Scientist: The target is the large ribosomal subunit protein uL22 from Chloroflexota, or possibly one domain of it: MPTKAIFKNIRVSHKRIQLLANMVKGKNVNDALDILKFYPSPSAQHVYKAVKSAASNAENNDMLNPNRLVISTIFANKGLTIKRFKPMARGRAGRVSKFSSHLTVIVDEEA

The starting design is a 77-residue minibinder: DDEDEDEDDEVAQLIAQLILLLRRGDDEEEVLRIARKILKHENAKRKVKEVVRRYMKQGKLSPEMVRIIRAVLKEVD

Where do they meet?

Colleague: Binder helix 1 lies against the target's M23, D31, D34, I35, F38 and Y39, while helix 3 covers the stretch from F38 to P40. The target's K15, L19, N22 and K27 are nearby. All structures and binding changes here are computational predictions, not observations.

Scientist: Take the mutant L20F/K47N. The binder's L20 rests on target D31 and I35, and its K47 on P40.

Colleague: It ranks far lower than the start, and no reliable bound arrangement emerges. A bulkier ring and a shorter polar side chain could each disturb packing, but this pair cannot separate their effects.

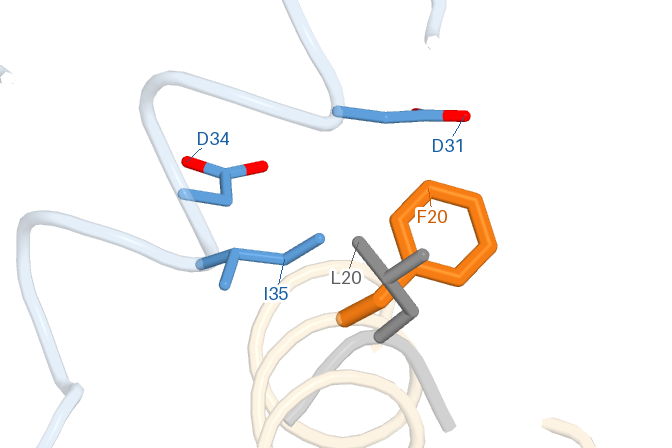
L20F is overlaid on the earlier design's pose near target D31, D34 and I35, with the old side chain gray, the new one orange and target residues blue. Each close-up shows one of several predicted models, with close polar atoms joined by dashes; the text counts only contacts that most of the models share.

Scientist: And L20F alone, replacing that same leucine against D31 and I35?

Colleague: It is a poorer predicted binder than the start. F20 still touches target D31 but loses I35, so the rigid ring probably fits less well than leucine. The drop is smaller than before, suggesting that K47N adds to the harm in that pair.

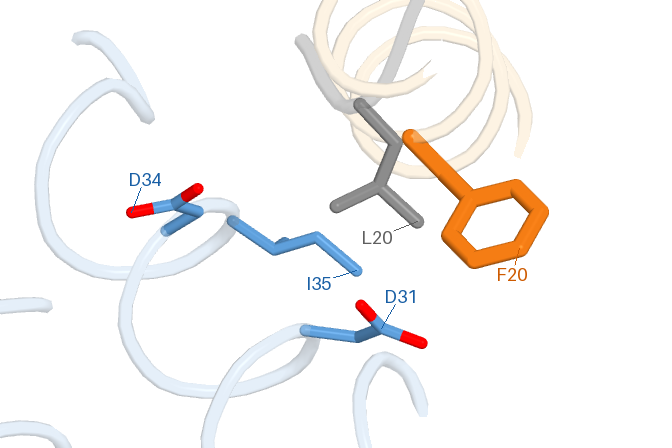
L20F is shown beside target D31, D34 and I35.

Scientist: What about I15N/I19E? The binder's I15 touches target Y39, and I19 touches I35, F38 and Y39.

Colleague: The modelled interface deteriorates sharply, with no dependable pose. Putting an amide and an acid against this hydrophobic patch would probably bury groups that prefer water. The starting sequence remains the working design.

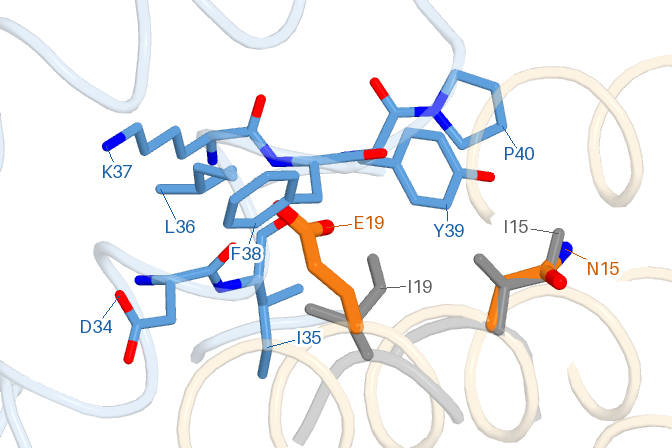
I15N/I19E is overlaid on the earlier pose beside target residues D34 through P40.

Scientist: How does A12N/K47M fare? A12 sits against the target's Y39, and K47 against P40.

Colleague: It ranks higher and becomes the working design. N12 hydrogen-bonds to Y39 and also touches M23, while M47 lies against both Y39 and P40. Elsewhere, binder D8 meets target L19 and binder Q13 bonds to the backbone of N22, though I19 loses Y39. A polar partner for the tyrosine and an uncharged neighbor for its ring both make sense, but neither substitution can take the credit alone.

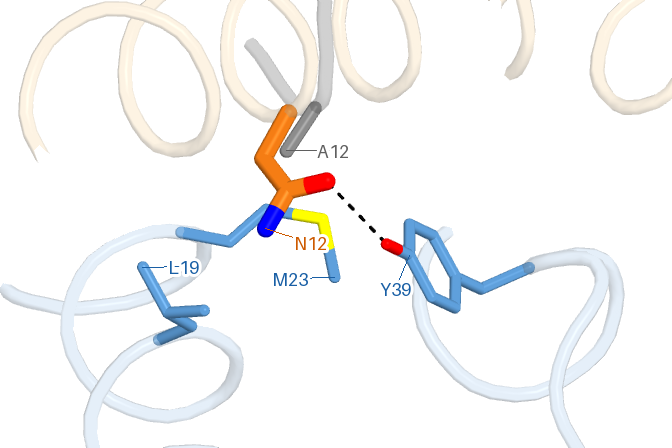
A12N is shown with target L19, M23 and Y39.

Scientist: Consider R54L. The binder's arginine lies on target F38 and hydrogen-bonds to the backbone of Y39.

Colleague: That ranks worse than the working design. Leucine keeps the F38 contact but cannot make the hydrogen bond. Arginine seems useful for both its long carbon chain and its polar tip.

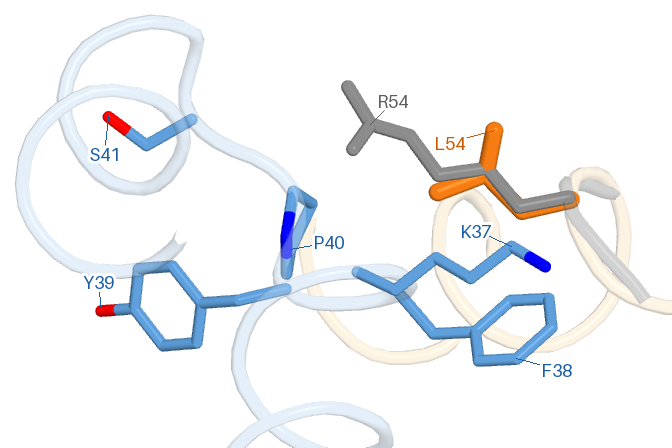
R54L is shown beside target K37, F38, Y39, P40 and S41.

Scientist: And I15K/R54W? I15 touches the target's Y39 ring, while R54 has that F38 contact and backbone bond.

Colleague: This mutant ranks much lower and has no convincing placement on the target. Lysine brings charge to a hydrophobic contact, and tryptophan lacks arginine's flexibility. Either could be responsible.

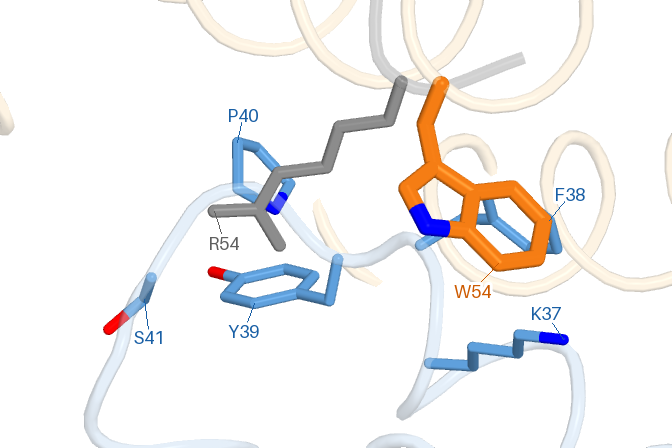
R54W is overlaid on the earlier pose near target residues K37 through S41.

Scientist: What does A16Q do? The alanine sits against target M23 and I35.

Colleague: It makes a much poorer predicted binder. Q16 touches the same residues, but binder D8 loses target L19 and Q13 loses the N22 backbone. New contacts from I19 to Y39 and R54 to the K37 backbone don't compensate. A large polar side chain probably keeps helix 1 from settling where a methyl group fits.

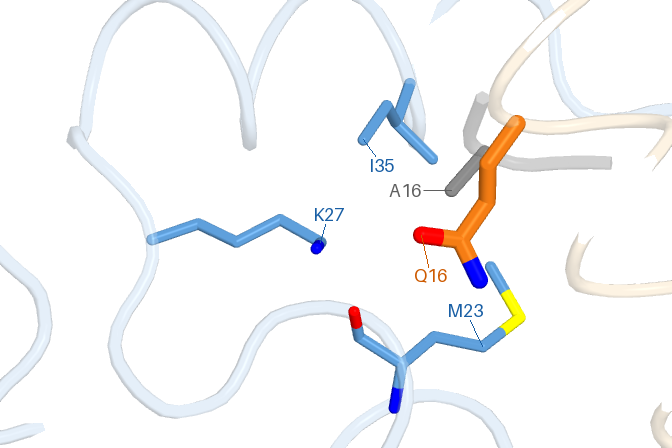
A16Q is shown with target M23, K27 and I35.

Scientist: Next is D8P/D9Y. In the working design, D8 touches target L19 and D9 hydrogen-bonds to N22.

Colleague: The modelled interface deteriorates. P8 has no lasting contact, and Y9 only grazes L19. Binder Q13 also loses its bond to N22, although N12 gains one to the L19 backbone. Proline may disturb the helix, and tyrosine doesn't replace aspartate's bond, so there are plausible costs at both positions.

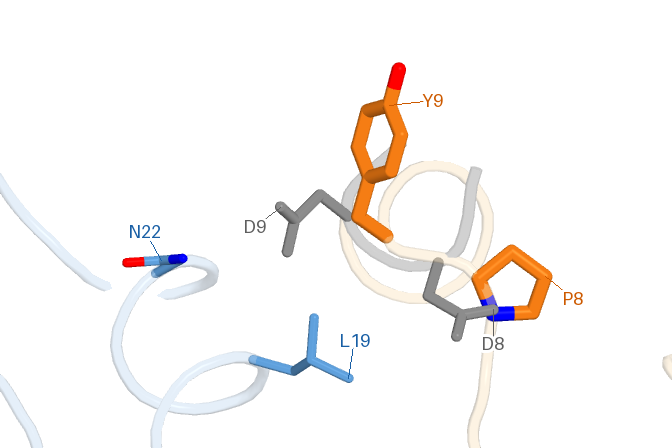
D8P/D9Y is shown near target L19 and N22.

Scientist: How about L20V/M47V? L20 contacts target D31 and I35, and M47 spans Y39 and P40.

Colleague: It ranks lower. V20 keeps both partners, but V47 reaches only P40. Binder R54 picks up P40 as D8 loses L19. Valine is shorter and less comfortable in helices than either original residue, which could matter at either site.

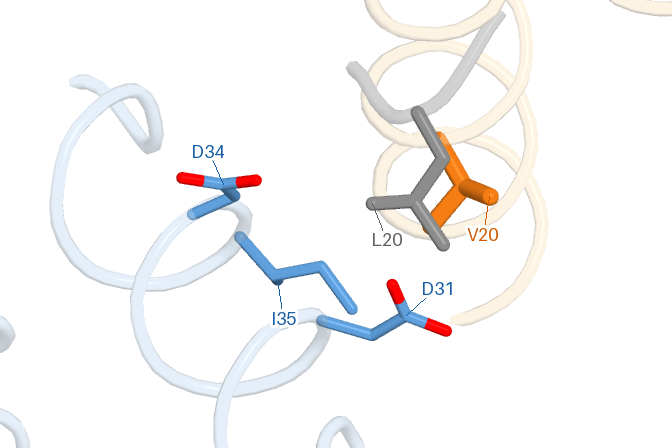
L20V is shown beside target D31, D34 and I35.

Scientist: Then R23Y/Q58R? The binder's R23 forms salt bridges with target D31 and D34, and Q58 leans on F38.

Colleague: The predicted binding is poorer, and the pose shifts. Y23 hydrogen-bonds to D31 and touches D34, I35 and F38, while R58 forms a salt bridge with D34 and stays on F38. Binder N12, however, loses its packing against M23 and Y39. The new contacts may come at the cost of how helix 1 sits.

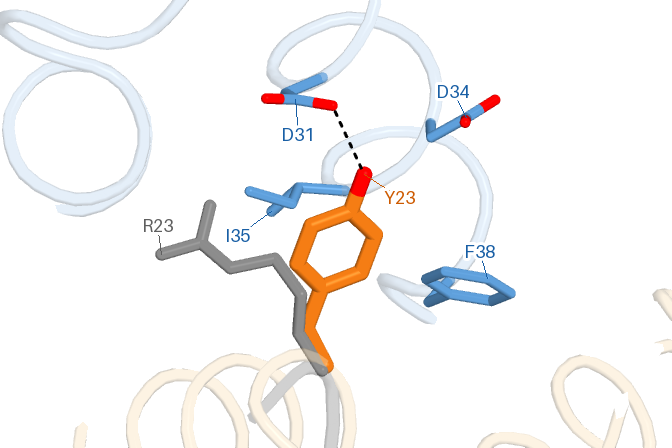
R23Y is shown near target D31, D34, I35 and F38, with the old binder laid onto the new pose.

Scientist: What happens with D9P/Q58W? D9 bonds to target N22, and Q58 touches F38.

Colleague: The ranking is essentially unchanged, so the working design stays. W58 remains on F38, and P9 has no stable partner. Binder I19 regains Y39, while D8 loses L19 and R23 loses its salt bridge to D31. Gains and losses may cancel, or these contacts may matter little.

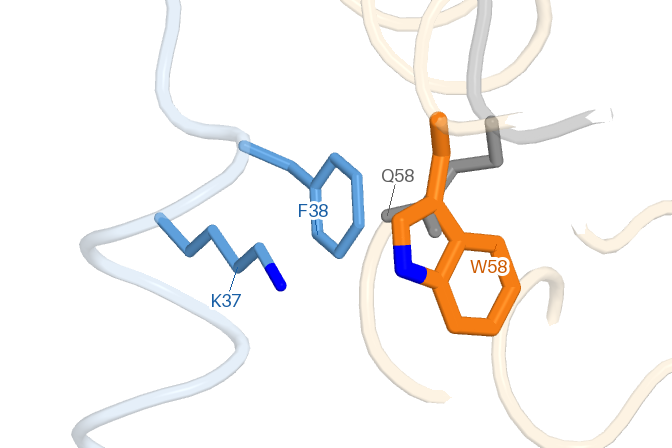
Q58W is shown beside target K37 and F38.

Scientist: Now D8M, where the aspartate lies against the target's L19?

Colleague: The modelled interface improves, and this becomes the working design. M8 touches the same leucine, so the likely gain is in the kind of contact. A flexible hydrophobic chain suits leucine better than a carboxylate that needs to stay hydrated.

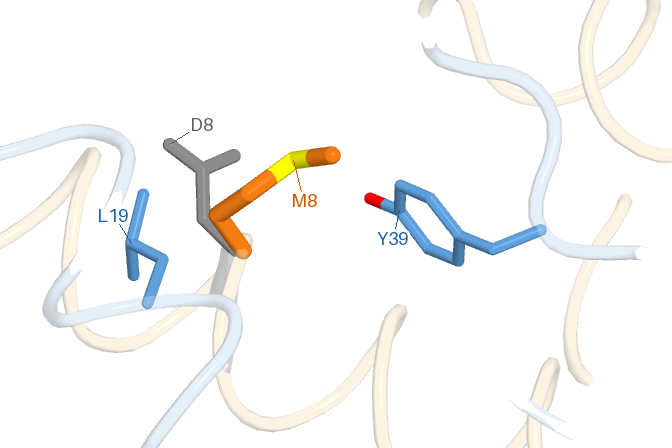
D8M is shown with target L19 and Y39.

Scientist: And V66K? That valine, in binder helix 4, has no consistent contact with the target.

Colleague: It ranks about level and isn't kept. Lysine finds no partner either, as expected away from the interface.

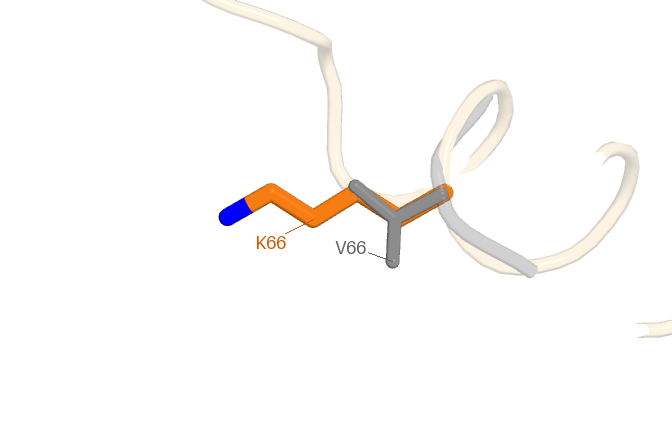
V66K is shown with no target residue close enough to be drawn.

Scientist: Take D9Y/N12L. D9 bonds to target N22, while N12 touches M23 and hydrogen-bonds to Y39.

Colleague: That ranks far worse. Y9 lies against L19 and N22, and L12 against L19, M23 and Y39, but both original hydrogen bonds are gone. Binder E5 also loses a salt bridge to target K15, and Q13 loses its bonds to N22 and K27. Extra hydrophobic contact apparently cannot replace this polar network.

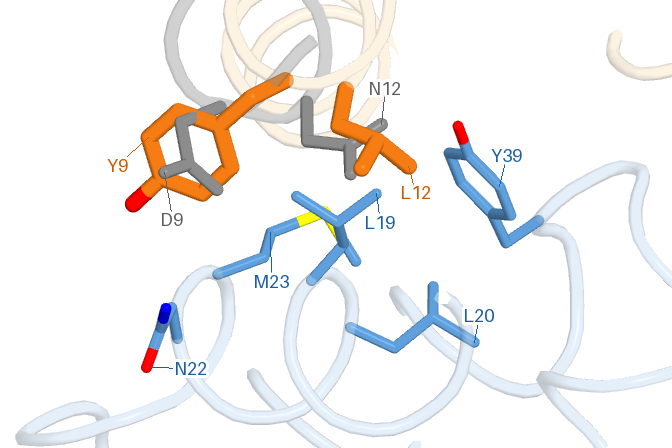
D9Y/N12L is shown among target L19, L20, N22, M23 and Y39.

Scientist: What about N12Q, lengthening the amide that touches target M23 and bonds to Y39?

Colleague: It is a poorer predicted binder. Q12 still touches M23 and Y39 and adds L19, but its hydrogen bond goes to the L19 backbone instead of Y39. Binder D9 and Q13 both lose their bonds to N22. Asparagine's length seems to matter, with an extra methylene enough to rearrange its neighbors.

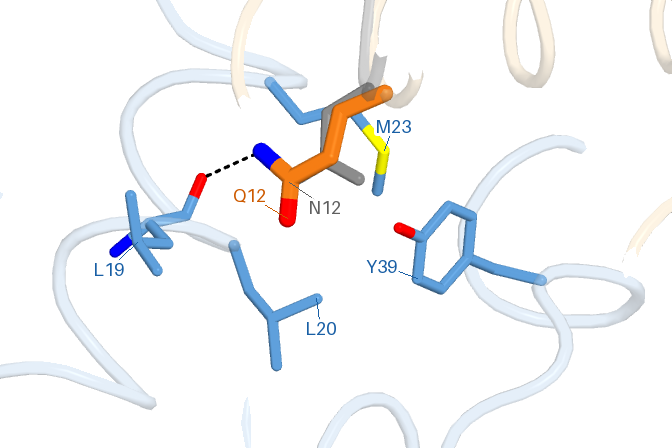
N12Q is shown with target L19, L20, M23 and Y39.

Scientist: And Q13N? That glutamine hydrogen-bonds to the target's K27 and the backbone of N22.

Colleague: The ranking hardly moves, and Q13 stays. N13 loses those bonds and merely brushes M23. They apparently contribute little, so their loss probably doesn't explain the earlier drops by itself.

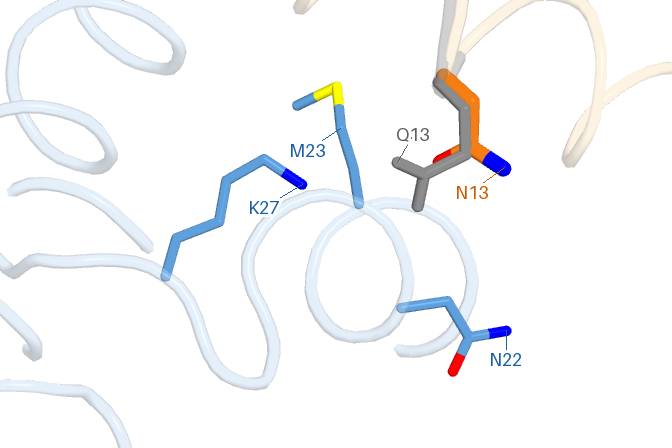
Q13N is shown near target N22, M23 and K27.

Scientist: How does D6L/Y55M compare? D6 has no persistent target contact, and Y55 rests on F38.

Colleague: It ranks better and is the new working design. L6 still has no regular partner, and M55 stays on F38. Binder D9 gains contact with L19, R54 with P40 and K60 with F38, while R23 loses its packing against D34 but keeps the salt bridge. Methionine may let the binder settle around F38, or leucine may steady helix 1. The contacts don't decide between them.

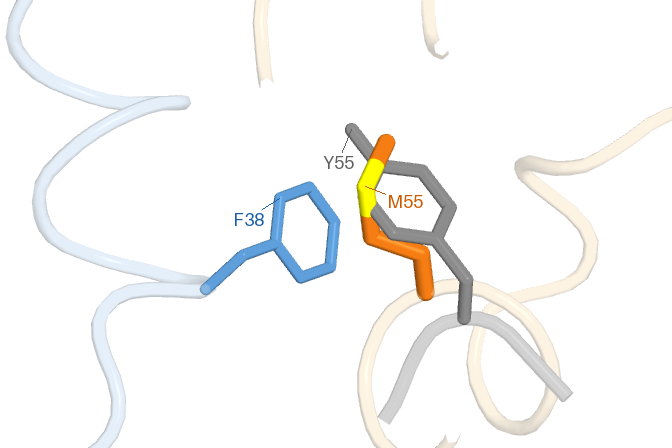
Y55M is shown beside target F38.

Scientist: And D9P/E30T? D9 now touches target L19 and bonds to N22, while E30, in helix 2, has no steady partner.

Colleague: The mutant ranks lower. P9 keeps L19 but loses the N22 bond, and T30 makes no lasting contact. Binder E5 loses its salt bridge to K15, and M8 loses L19. Proline may unsettle the start of helix 1, though the earlier mutant containing D9P ranks level and E30T could contribute.

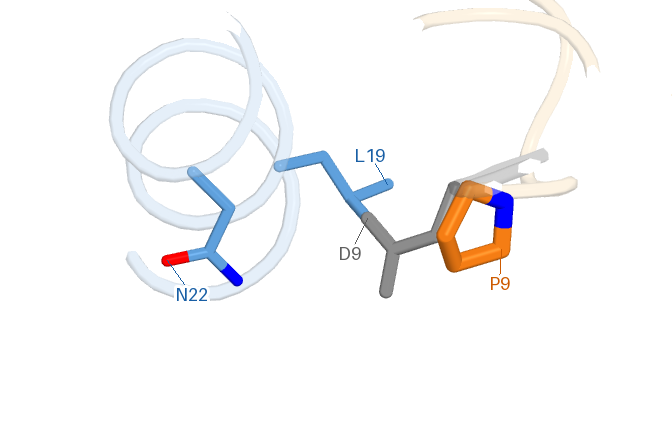
D9P is shown near target L19 and N22.

Scientist: Which design comes out best overall?

Colleague: The one carrying D6L/D8M/A12N/K47M/Y55M, which ranks far higher than the start and has a confidently predicted interface: DDEDELEMDEVNQLIAQLILLLRRGDDEEEVLRIARKILKHENAKRMVKEVVRRMMKQGKLSPEMVRIIRAVLKEVD

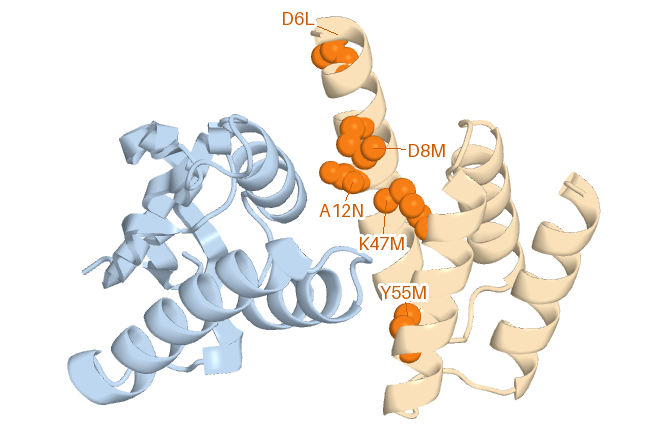
The final complex shows the target in pale blue and the binder in pale orange, with side chains that differ from the start as orange spheres.

Scientist: So what does this target want from a binder?

Colleague: The predictions favor close hydrophobic packing with well-placed polar groups around it. On helix 1, that means methionine at 8 against target L19, a small alanine at 16 against M23 and I35, and leucine at 20 against D31 and I35. I15 and I19 cover the patch formed by target I35, F38 and Y39, although the evidence for them comes from paired substitutions.

The clearest polar preferences are asparagine at 12, bonding to target Y39, and arginine at 54, lying on F38 and reaching the Y39 backbone. The best design also pairs binder R23 with target D31 and D34, D9 with N22, and E5 with K15. Its methionines at 47 and 55 cover Y39, P40 and F38, but neither is assessed alone. Positions 13 and 66 tolerate the substitutions tried.

The predictions disfavor glutamine at 12 or 16, phenylalanine at 20 and leucine at 54. Less directly, they argue against polar or charged residues at 15 and 19, and against trading the hydrogen bonds at 9 and 12 for more hydrophobic contact.